# Mutating a nanobody against a mycobacterial anti-sigma factor antagonist

The target was an anti-sigma factor antagonist from Mycobacteriaceae: MDQRPPFPIVVGGRNNDCVISQEAIGRVVVVSVAGVLDMLTSPQLEAGIAEALQKGPSAVIIDLTDVNFLASAGMSALLAARDQVGPAIRFAVVADSPATSRPLTLVGLADVIGLHRTVSDARAAVEE

The starting nanobody, numbered sequentially along its chain, was: EVQLVESGGGLVQAGGSLRLSCVASGITVSTNSLAWYRQPPGNERDWVATIVDDTTAYADSVKGRFTVSRDNAKNTLYLQMNSLEPEDTATYYCWDFRSQIWGQGTLVTVSS

The two are predicted to dock like this:
Amino acid sequence: MDQRPPFPIVVGGRNNDCVISQEAIGRVVVVSVAGVLDMLTSPQLEAGIAEALQKGPSAVIIDLTDVNFLASAGMSALLAARDQVGPAIRFAVVADSPATSRPLTLVGLADVIGLHRTVSDARAAVEE
Amino acid sequence: EVQLVESGGGLVQAGGSLRLSCVASGITVSTNSLAWYRQPPGNERDWVATIVDDTTAYADSVKGRFTVSRDNAKNTLYLQMNSLEPEDTATYYCWDFRSQIWGQGTLVTVSS
């Protein structure tokens, strides 16, 4: 039967480059993702979060500002990231583009993942 | 394998109520991220409601009228639909974000 995802998927270039970087700001670790977040690149995010958690943070923020393609499997990866971080550590996601925040909002995930438009807004939310 | 089976659809008059069920196997409803979607005749699938842990979210068109809930003992997701309108006529699907699997759907027809 129809197995289409709940939103359109544009099969862009087959470049699956994903650059994960992180920066500690006080007790908050910001994990930045650049490029494509999909099924092929989500293990890199998982590894980055595991590294971030070794620092004993009070919060983890996933920054998607430089993500230019978020597949439906990428949304699953964000939910898995939230689970990996766990309930004792605060979690938020930064996204503000048609490729990222719009599809997340459309399917009702914005509140679940703690979606904010900027890193500054996300930090304010998780540091309270 | 993951399987989602919707039921509870039918014909109902405007202003009426229906409760839809989505029975899951291969996943645990209490811990998974799940959603209800609907496809009106001749149209695309529209998001209806999402439930993750204790957080729920609803499309504006159904807020205050529809409630999503779980029965962990039966591994079942519910959609309680109240104050139904003809515009709610659609095939309703449940969706699991992690497995990316749809159910087969259950038809709801709301007559004026």

Nothing was tested at the bench, so every structure and every change in binding described here is a model's prediction.

## The CDR2 edge

The first mutant combined V52A, D53Q and A57P in CDR2 and scored far below the starting design, which served as the template. Nanobody V52 had packed against target V112, D53 had formed a salt bridge with target R82, and A57 had rested on target G108. The mutant could not be placed reliably on the target. A smaller hydrophobe, a lost charge and a stiffer backbone were all plausible causes.

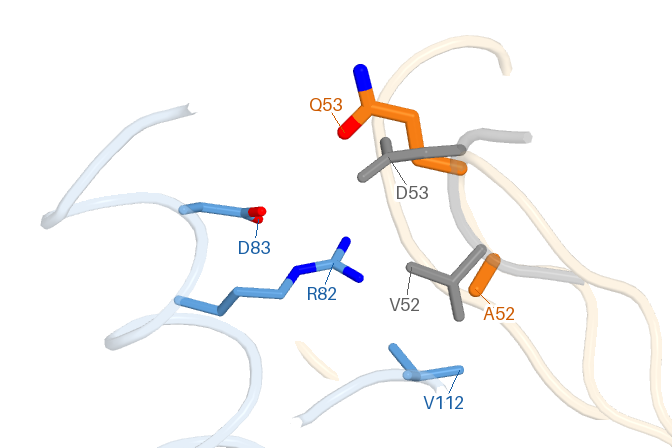
V52A and D53Q near target R82, D83 and V112, with old side chains in gray, new ones in orange and target residues in blue. Here and below, any dashes link polar atoms that lie close in one sampled model; only those that persist from model to model count as bonds in the text.

T50R, also in CDR2, gave a large predicted loss. The threonine had hydrogen-bonded to the backbone of target V107, while the arginine version had no dependable binding mode. Arginine can donate hydrogen bonds too, but a position this close to the target's main chain probably needed a short side chain.

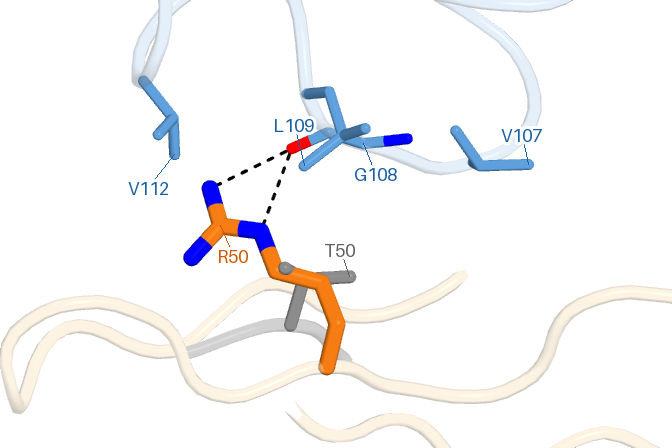
T50R beside target V107, G108, L109 and V112.

## The salt bridges and hydrophobic patch

With T50I, D53V and the CDR3 mutation R98F, predicted binding was sharply reduced. These put hydrophobic groups in place of three polar partners: T50 for the target's V107 backbone, D53 for its R82, and R98 for its D83. No convincing complex emerged, perhaps because polar groups on the target are costly to cover without pairing them.

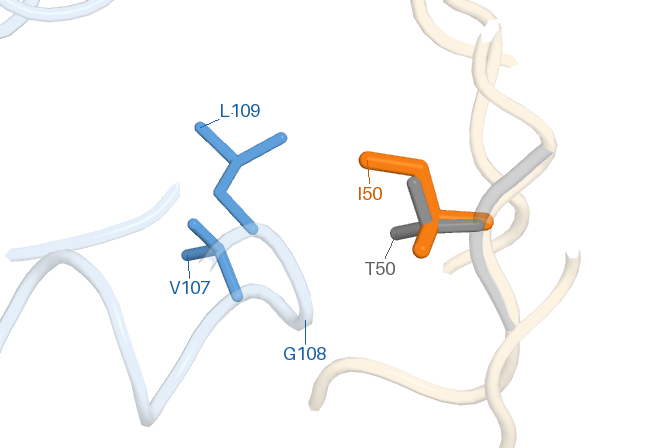
T50I near target V107, G108 and L109, with the mutant overlaid on the template's pose.

A mutant carrying D53V, A57M and F97M was much less likely to bind, by the model. In the template, F97 of CDR3 lay against target L79, V107 and L109. Methionine kept the hydrophobic character there but lost the flat ring, while the other mutations removed the charge facing target R82 and added bulk by G108. The mutant's position was too uncertain to tell which mattered.

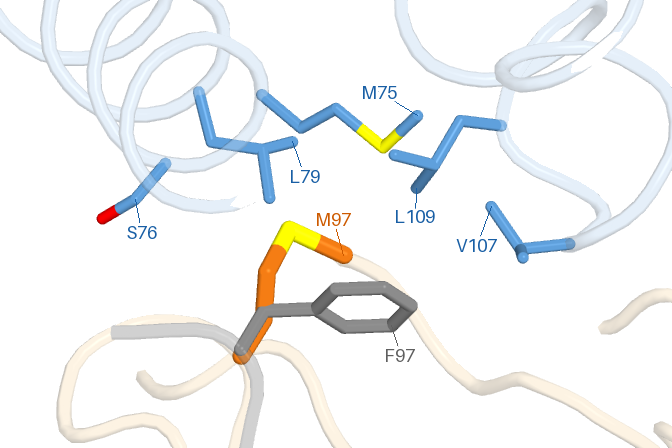
F97M among target M75, S76, L79, V107 and L109, superimposed on the template's pose.

S33N, V52D and R98L together were expected to hurt badly. S33 in CDR1 had only grazed target L79, but V52D put a charge where valine had met target V112, and R98L removed the partner of target D83. Either mismatch could have explained why the model found no trustworthy arrangement.

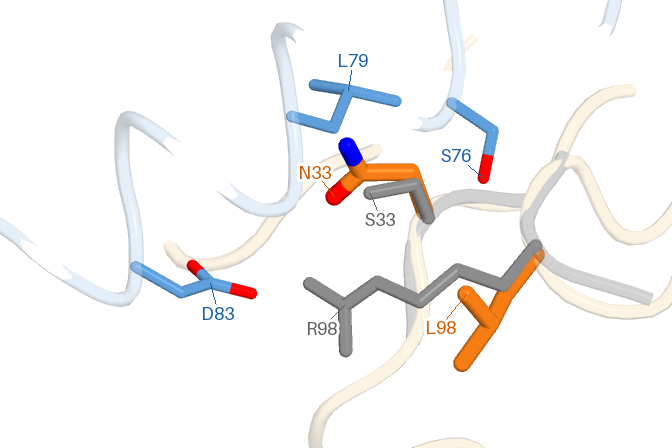
R98L and S33N near target S76, L79 and D83, laid over the template's pose.

The combination of A57K, R98S and I101D also scored far below the template. Lysine brought a long, charged chain to the small contact with target G108, and serine could not replace arginine's salt bridge to target D83. I101 in CDR3 had made no consistent contact. With the docking unresolved, the loss could not be assigned to one mutation.

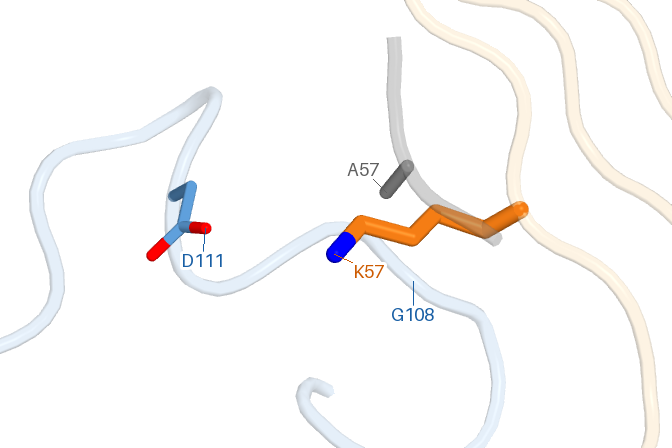
A57K beside target G108 and D111.

For A57S, F97M and R98H, the predicted loss was again large, and the model did not settle on a complex. Serine was a modest change next to target G108, but methionine altered the shape presented to target L79, V107 and L109. Histidine, shorter than arginine and mostly neutral, was probably a poor partner for target D83.

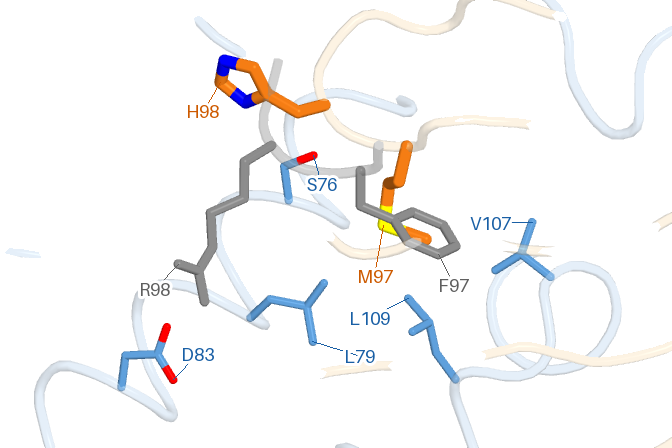
F97M and R98H with target S76, L79, D83, V107 and L109.

D53E on its own greatly reduced predicted binding. Glutamate kept the negative charge that had paired with target R82 and added just one methylene, yet the binding mode became uncertain. This suggested that the site depended on aspartate's reach or its effect on the CDR2 loop, since charge alone was not enough.

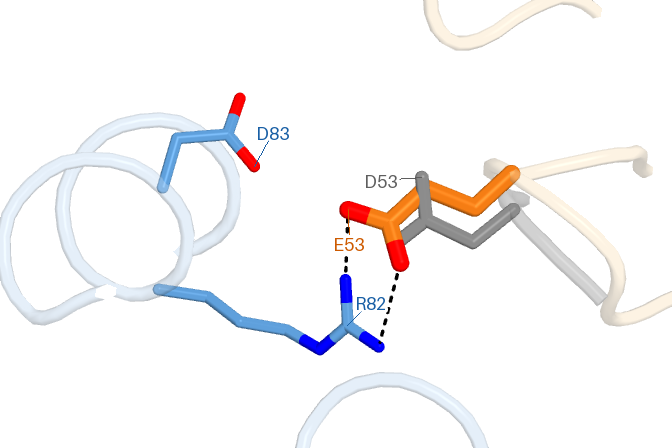
D53E near target R82 and D83.

Combining D53L, F97K and R98Q made binding far less likely in the model. The residues that had paired with target R82 and D83 were both neutralized, and a charged lysine replaced the ring on target L79, V107 and L109. No reliable complex was found, consistent with charge and hydrophobicity each being put where the target did not suit them.

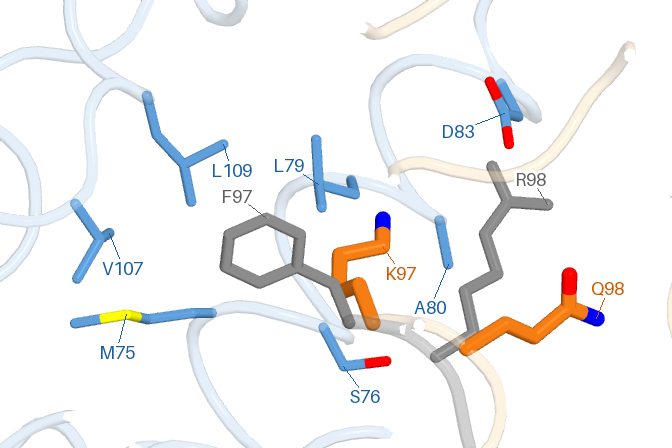
F97K and R98Q overlaid on the template's pose, near target L79, D83, V107 and L109.

T55S, F97A and R98K came in far below the template, with no well-defined placement. T55S removed a methyl from a CDR2 residue that had packed on target V112, and R98K kept the charge opposite target D83 in a different shape. F97A was the most drastic chemically, stripping the ring from the hydrophobic patch, though its effect was not isolated.

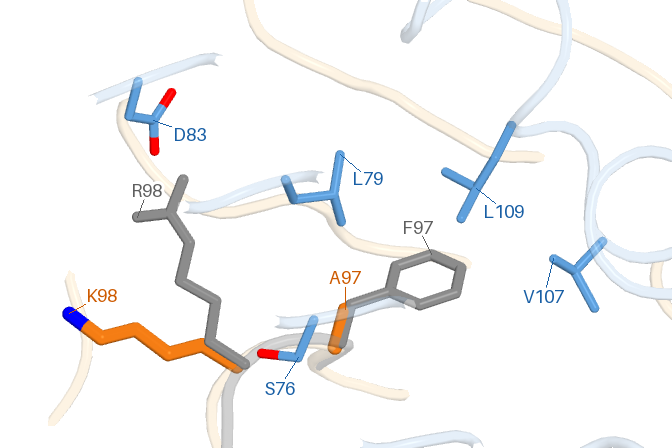
F97A and R98K near target S76, L79, D83, V107 and L109, shown on the template's pose.

## The flanks at target V112 and S72

The single mutation V52L produced a large predicted loss. Valine had packed on target V112, and with leucine the model could no longer dock the nanobody with any certainty. Both are hydrophobic, so size and shape were the likely issue: leucine is longer and branches farther from the backbone.

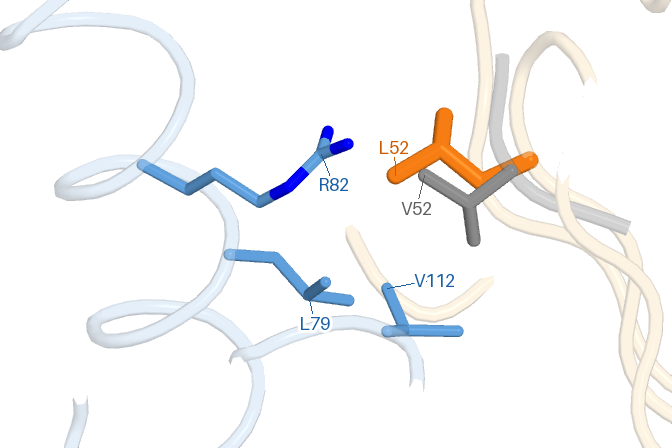
V52L among target L79, R82 and V112.

T55H, T56I and Q100L together produced a large predicted gain, and this mutant became the template. In CDR2, H55 packed on target V112 as threonine had, while position 56 made no lasting contact before or after. In CDR3, Q100 had touched target S72 and hydrogen-bonded to it and to the backbone of A73. L100 gave up those bonds and packed against both residues, and nanobody R98 gained a contact with target A80.

Leucine may have suited these small helix residues better than glutamine, whose exposed hydrogen bonds compete with water. The three mutations were never tested apart, however, so none could take the credit alone.

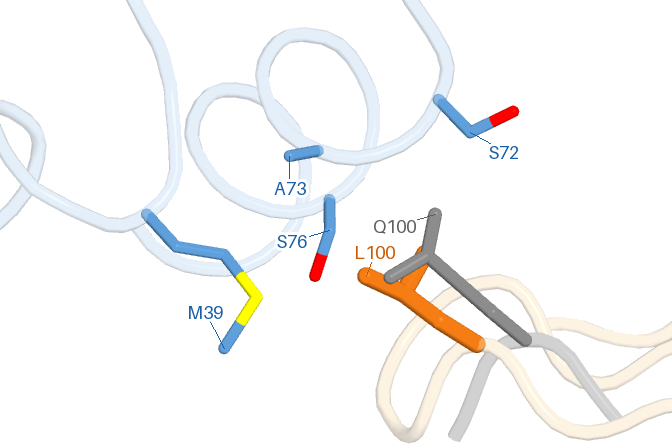
Q100L beside target M39, S72, A73 and S76.

## CDR2 and CDR3 around the target helices

Added to the new template, T50W, D53G and R98Q were expected to hurt a great deal. Tryptophan put a bulky ring where threonine had bonded to the target's V107 backbone, and glycine left no side chain for target R82. R98 had packed on target A80, paired with D83 and bonded to S76 through its own backbone, and glutamine lacked its charge. No credible complex remained to inspect.

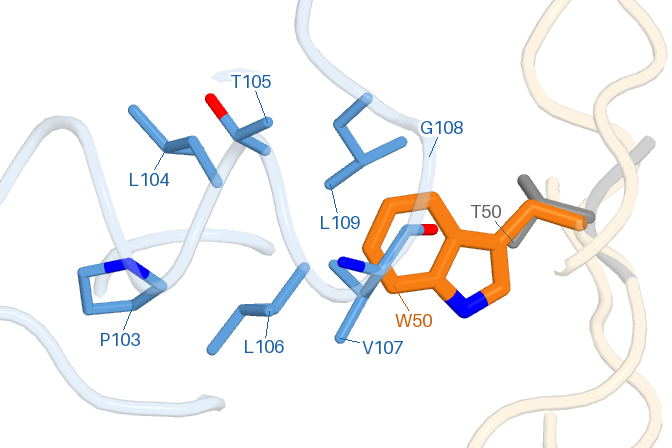
T50W near target L106, V107, G108 and L109, with the mutant placed on the template's pose.

F97L alone scored far below the template. This mutant did dock, which made the comparison more informative. Leucine kept the backbone hydrogen bond to target S76 and the packing on L79 and L109, but lost V107. Nanobody R98 also lost its contact with target A80, although H55 picked up D111. The smaller side chain apparently could not span the whole patch.

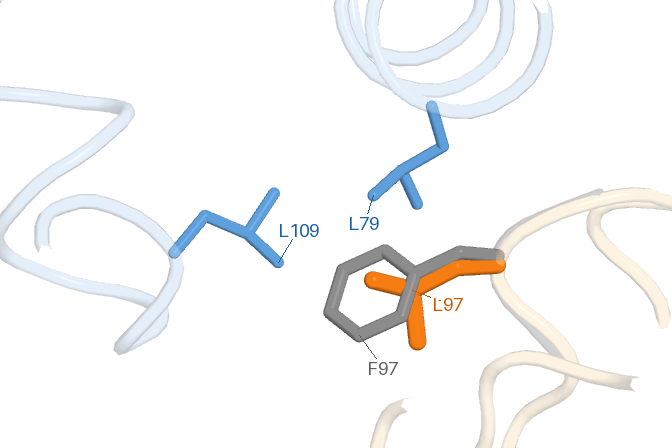
F97L against target L79 and L109, with the template overlaid on the mutant's pose.

With F97M as the only mutation, predicted binding was also strongly reduced. Methionine touched target L79 and L109 but missed V107, and both the backbone bond to target S76 and the packing of R98 on target A80 disappeared. Two different hydrophobic replacements had now lost V107, pointing to a need for phenylalanine's broad, rigid ring.

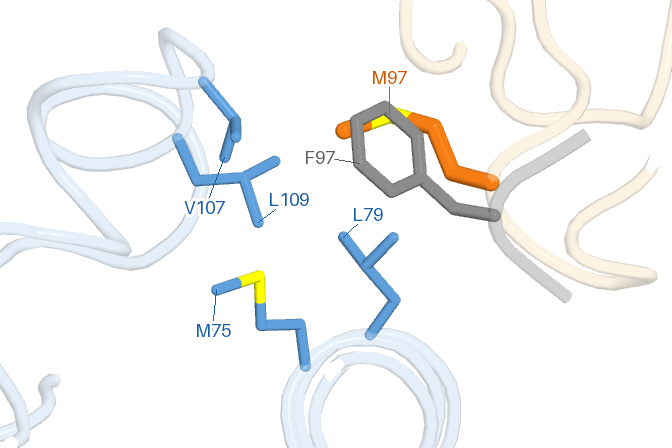
F97M with target M75, L79, V107 and L109.

The mutant with D53E, W95D and L100F showed a large predicted loss and no clear binding mode. W95 in CDR3 had packed on target S72, next to the contact of L100 with S72 and A73. Aspartate replaced a large aromatic surface with a charge, and phenylalanine added bulk. But D53E had been damaging by itself in the earlier template, so this said little about either CDR3 mutation.

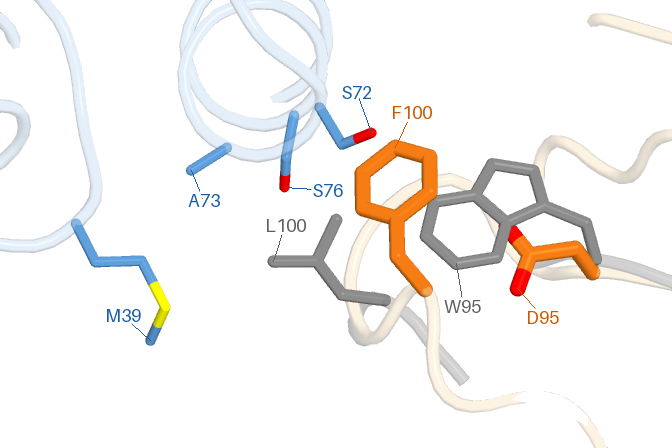
L100F and W95D near target M39, S72, A73 and S76, superimposed on the template's pose.

## CDR1

N32H improved predicted binding and was carried into the template. Neither asparagine nor histidine made a persistent contact with the target. Elsewhere, nanobody R98 gained packing on target L79, and L100 on target S76. An indirect effect on how CDR3 sat was possible, but the contacts did not show how the mutation produced it.

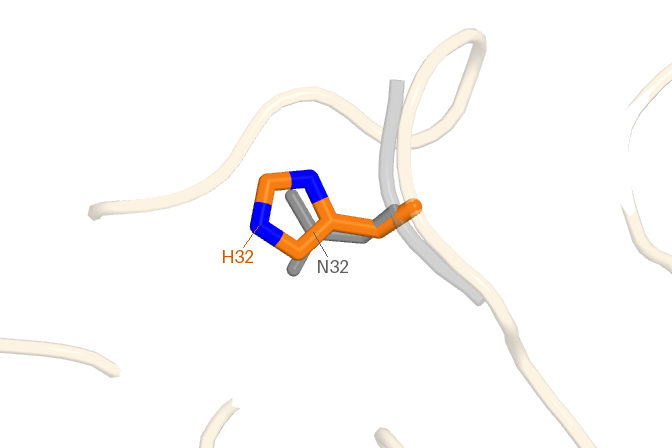
N32H, with no target residue near enough to be drawn.

## The resulting complex

The best design overall carried N32H, T55H, T56I and Q100L. It scored far above the starting nanobody, and its interface was modelled with confidence.

Its sequence was: EVQLVESGGGLVQAGGSLRLSCVASGITVSTHSLAWYRQPPGNERDWVATIVDDHIAYADSVKGRFTVSRDNAKNTLYLQMNSLEPEDTATYYCWDFRSLIWGQGTLVTVSS

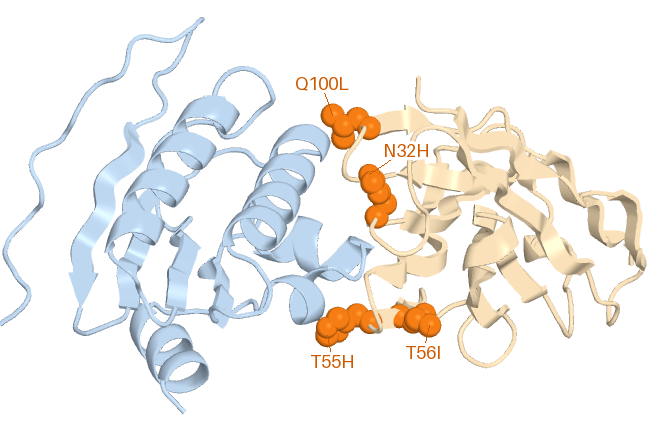
The whole complex, with the target in pale blue, the nanobody in pale orange and the mutated side chains as orange spheres.

## What this target wants from a binder

The predictions favored a hydrophobic center with closely fitted polar contacts around it. Nanobody F97 covered target L79, V107 and L109, and neither leucine nor methionine could stand in for its ring. Framework W47 lay over target L106, V107 and G108 and bonded to the V107 backbone, though it was never mutated.

In CDR2, the model preferred compact side chains at three positions: T50 for the target's V107 backbone, V52 against target V112, and D53 opposite target R82. Lengthening any one of them caused a large predicted loss, even when charge or hydrophobicity was conserved. R98 in CDR3, paired with target D83, and the small A57, on target G108, also looked worth keeping. Every mutant that changed either scored far lower, although other mutations were always present.

The predicted gains came from the margins. L100 on target S72, A73 and S76, H55 on target D111 and V112, and the noncontacting I56 were favored as a set, and H32 helped without steadily touching the target. The predictions therefore supported exploring the rim and neighboring loop positions, while avoiding extra bulk at nanobody positions 50, 52 and 53, loss of the ring at 97, or removal of either salt bridge.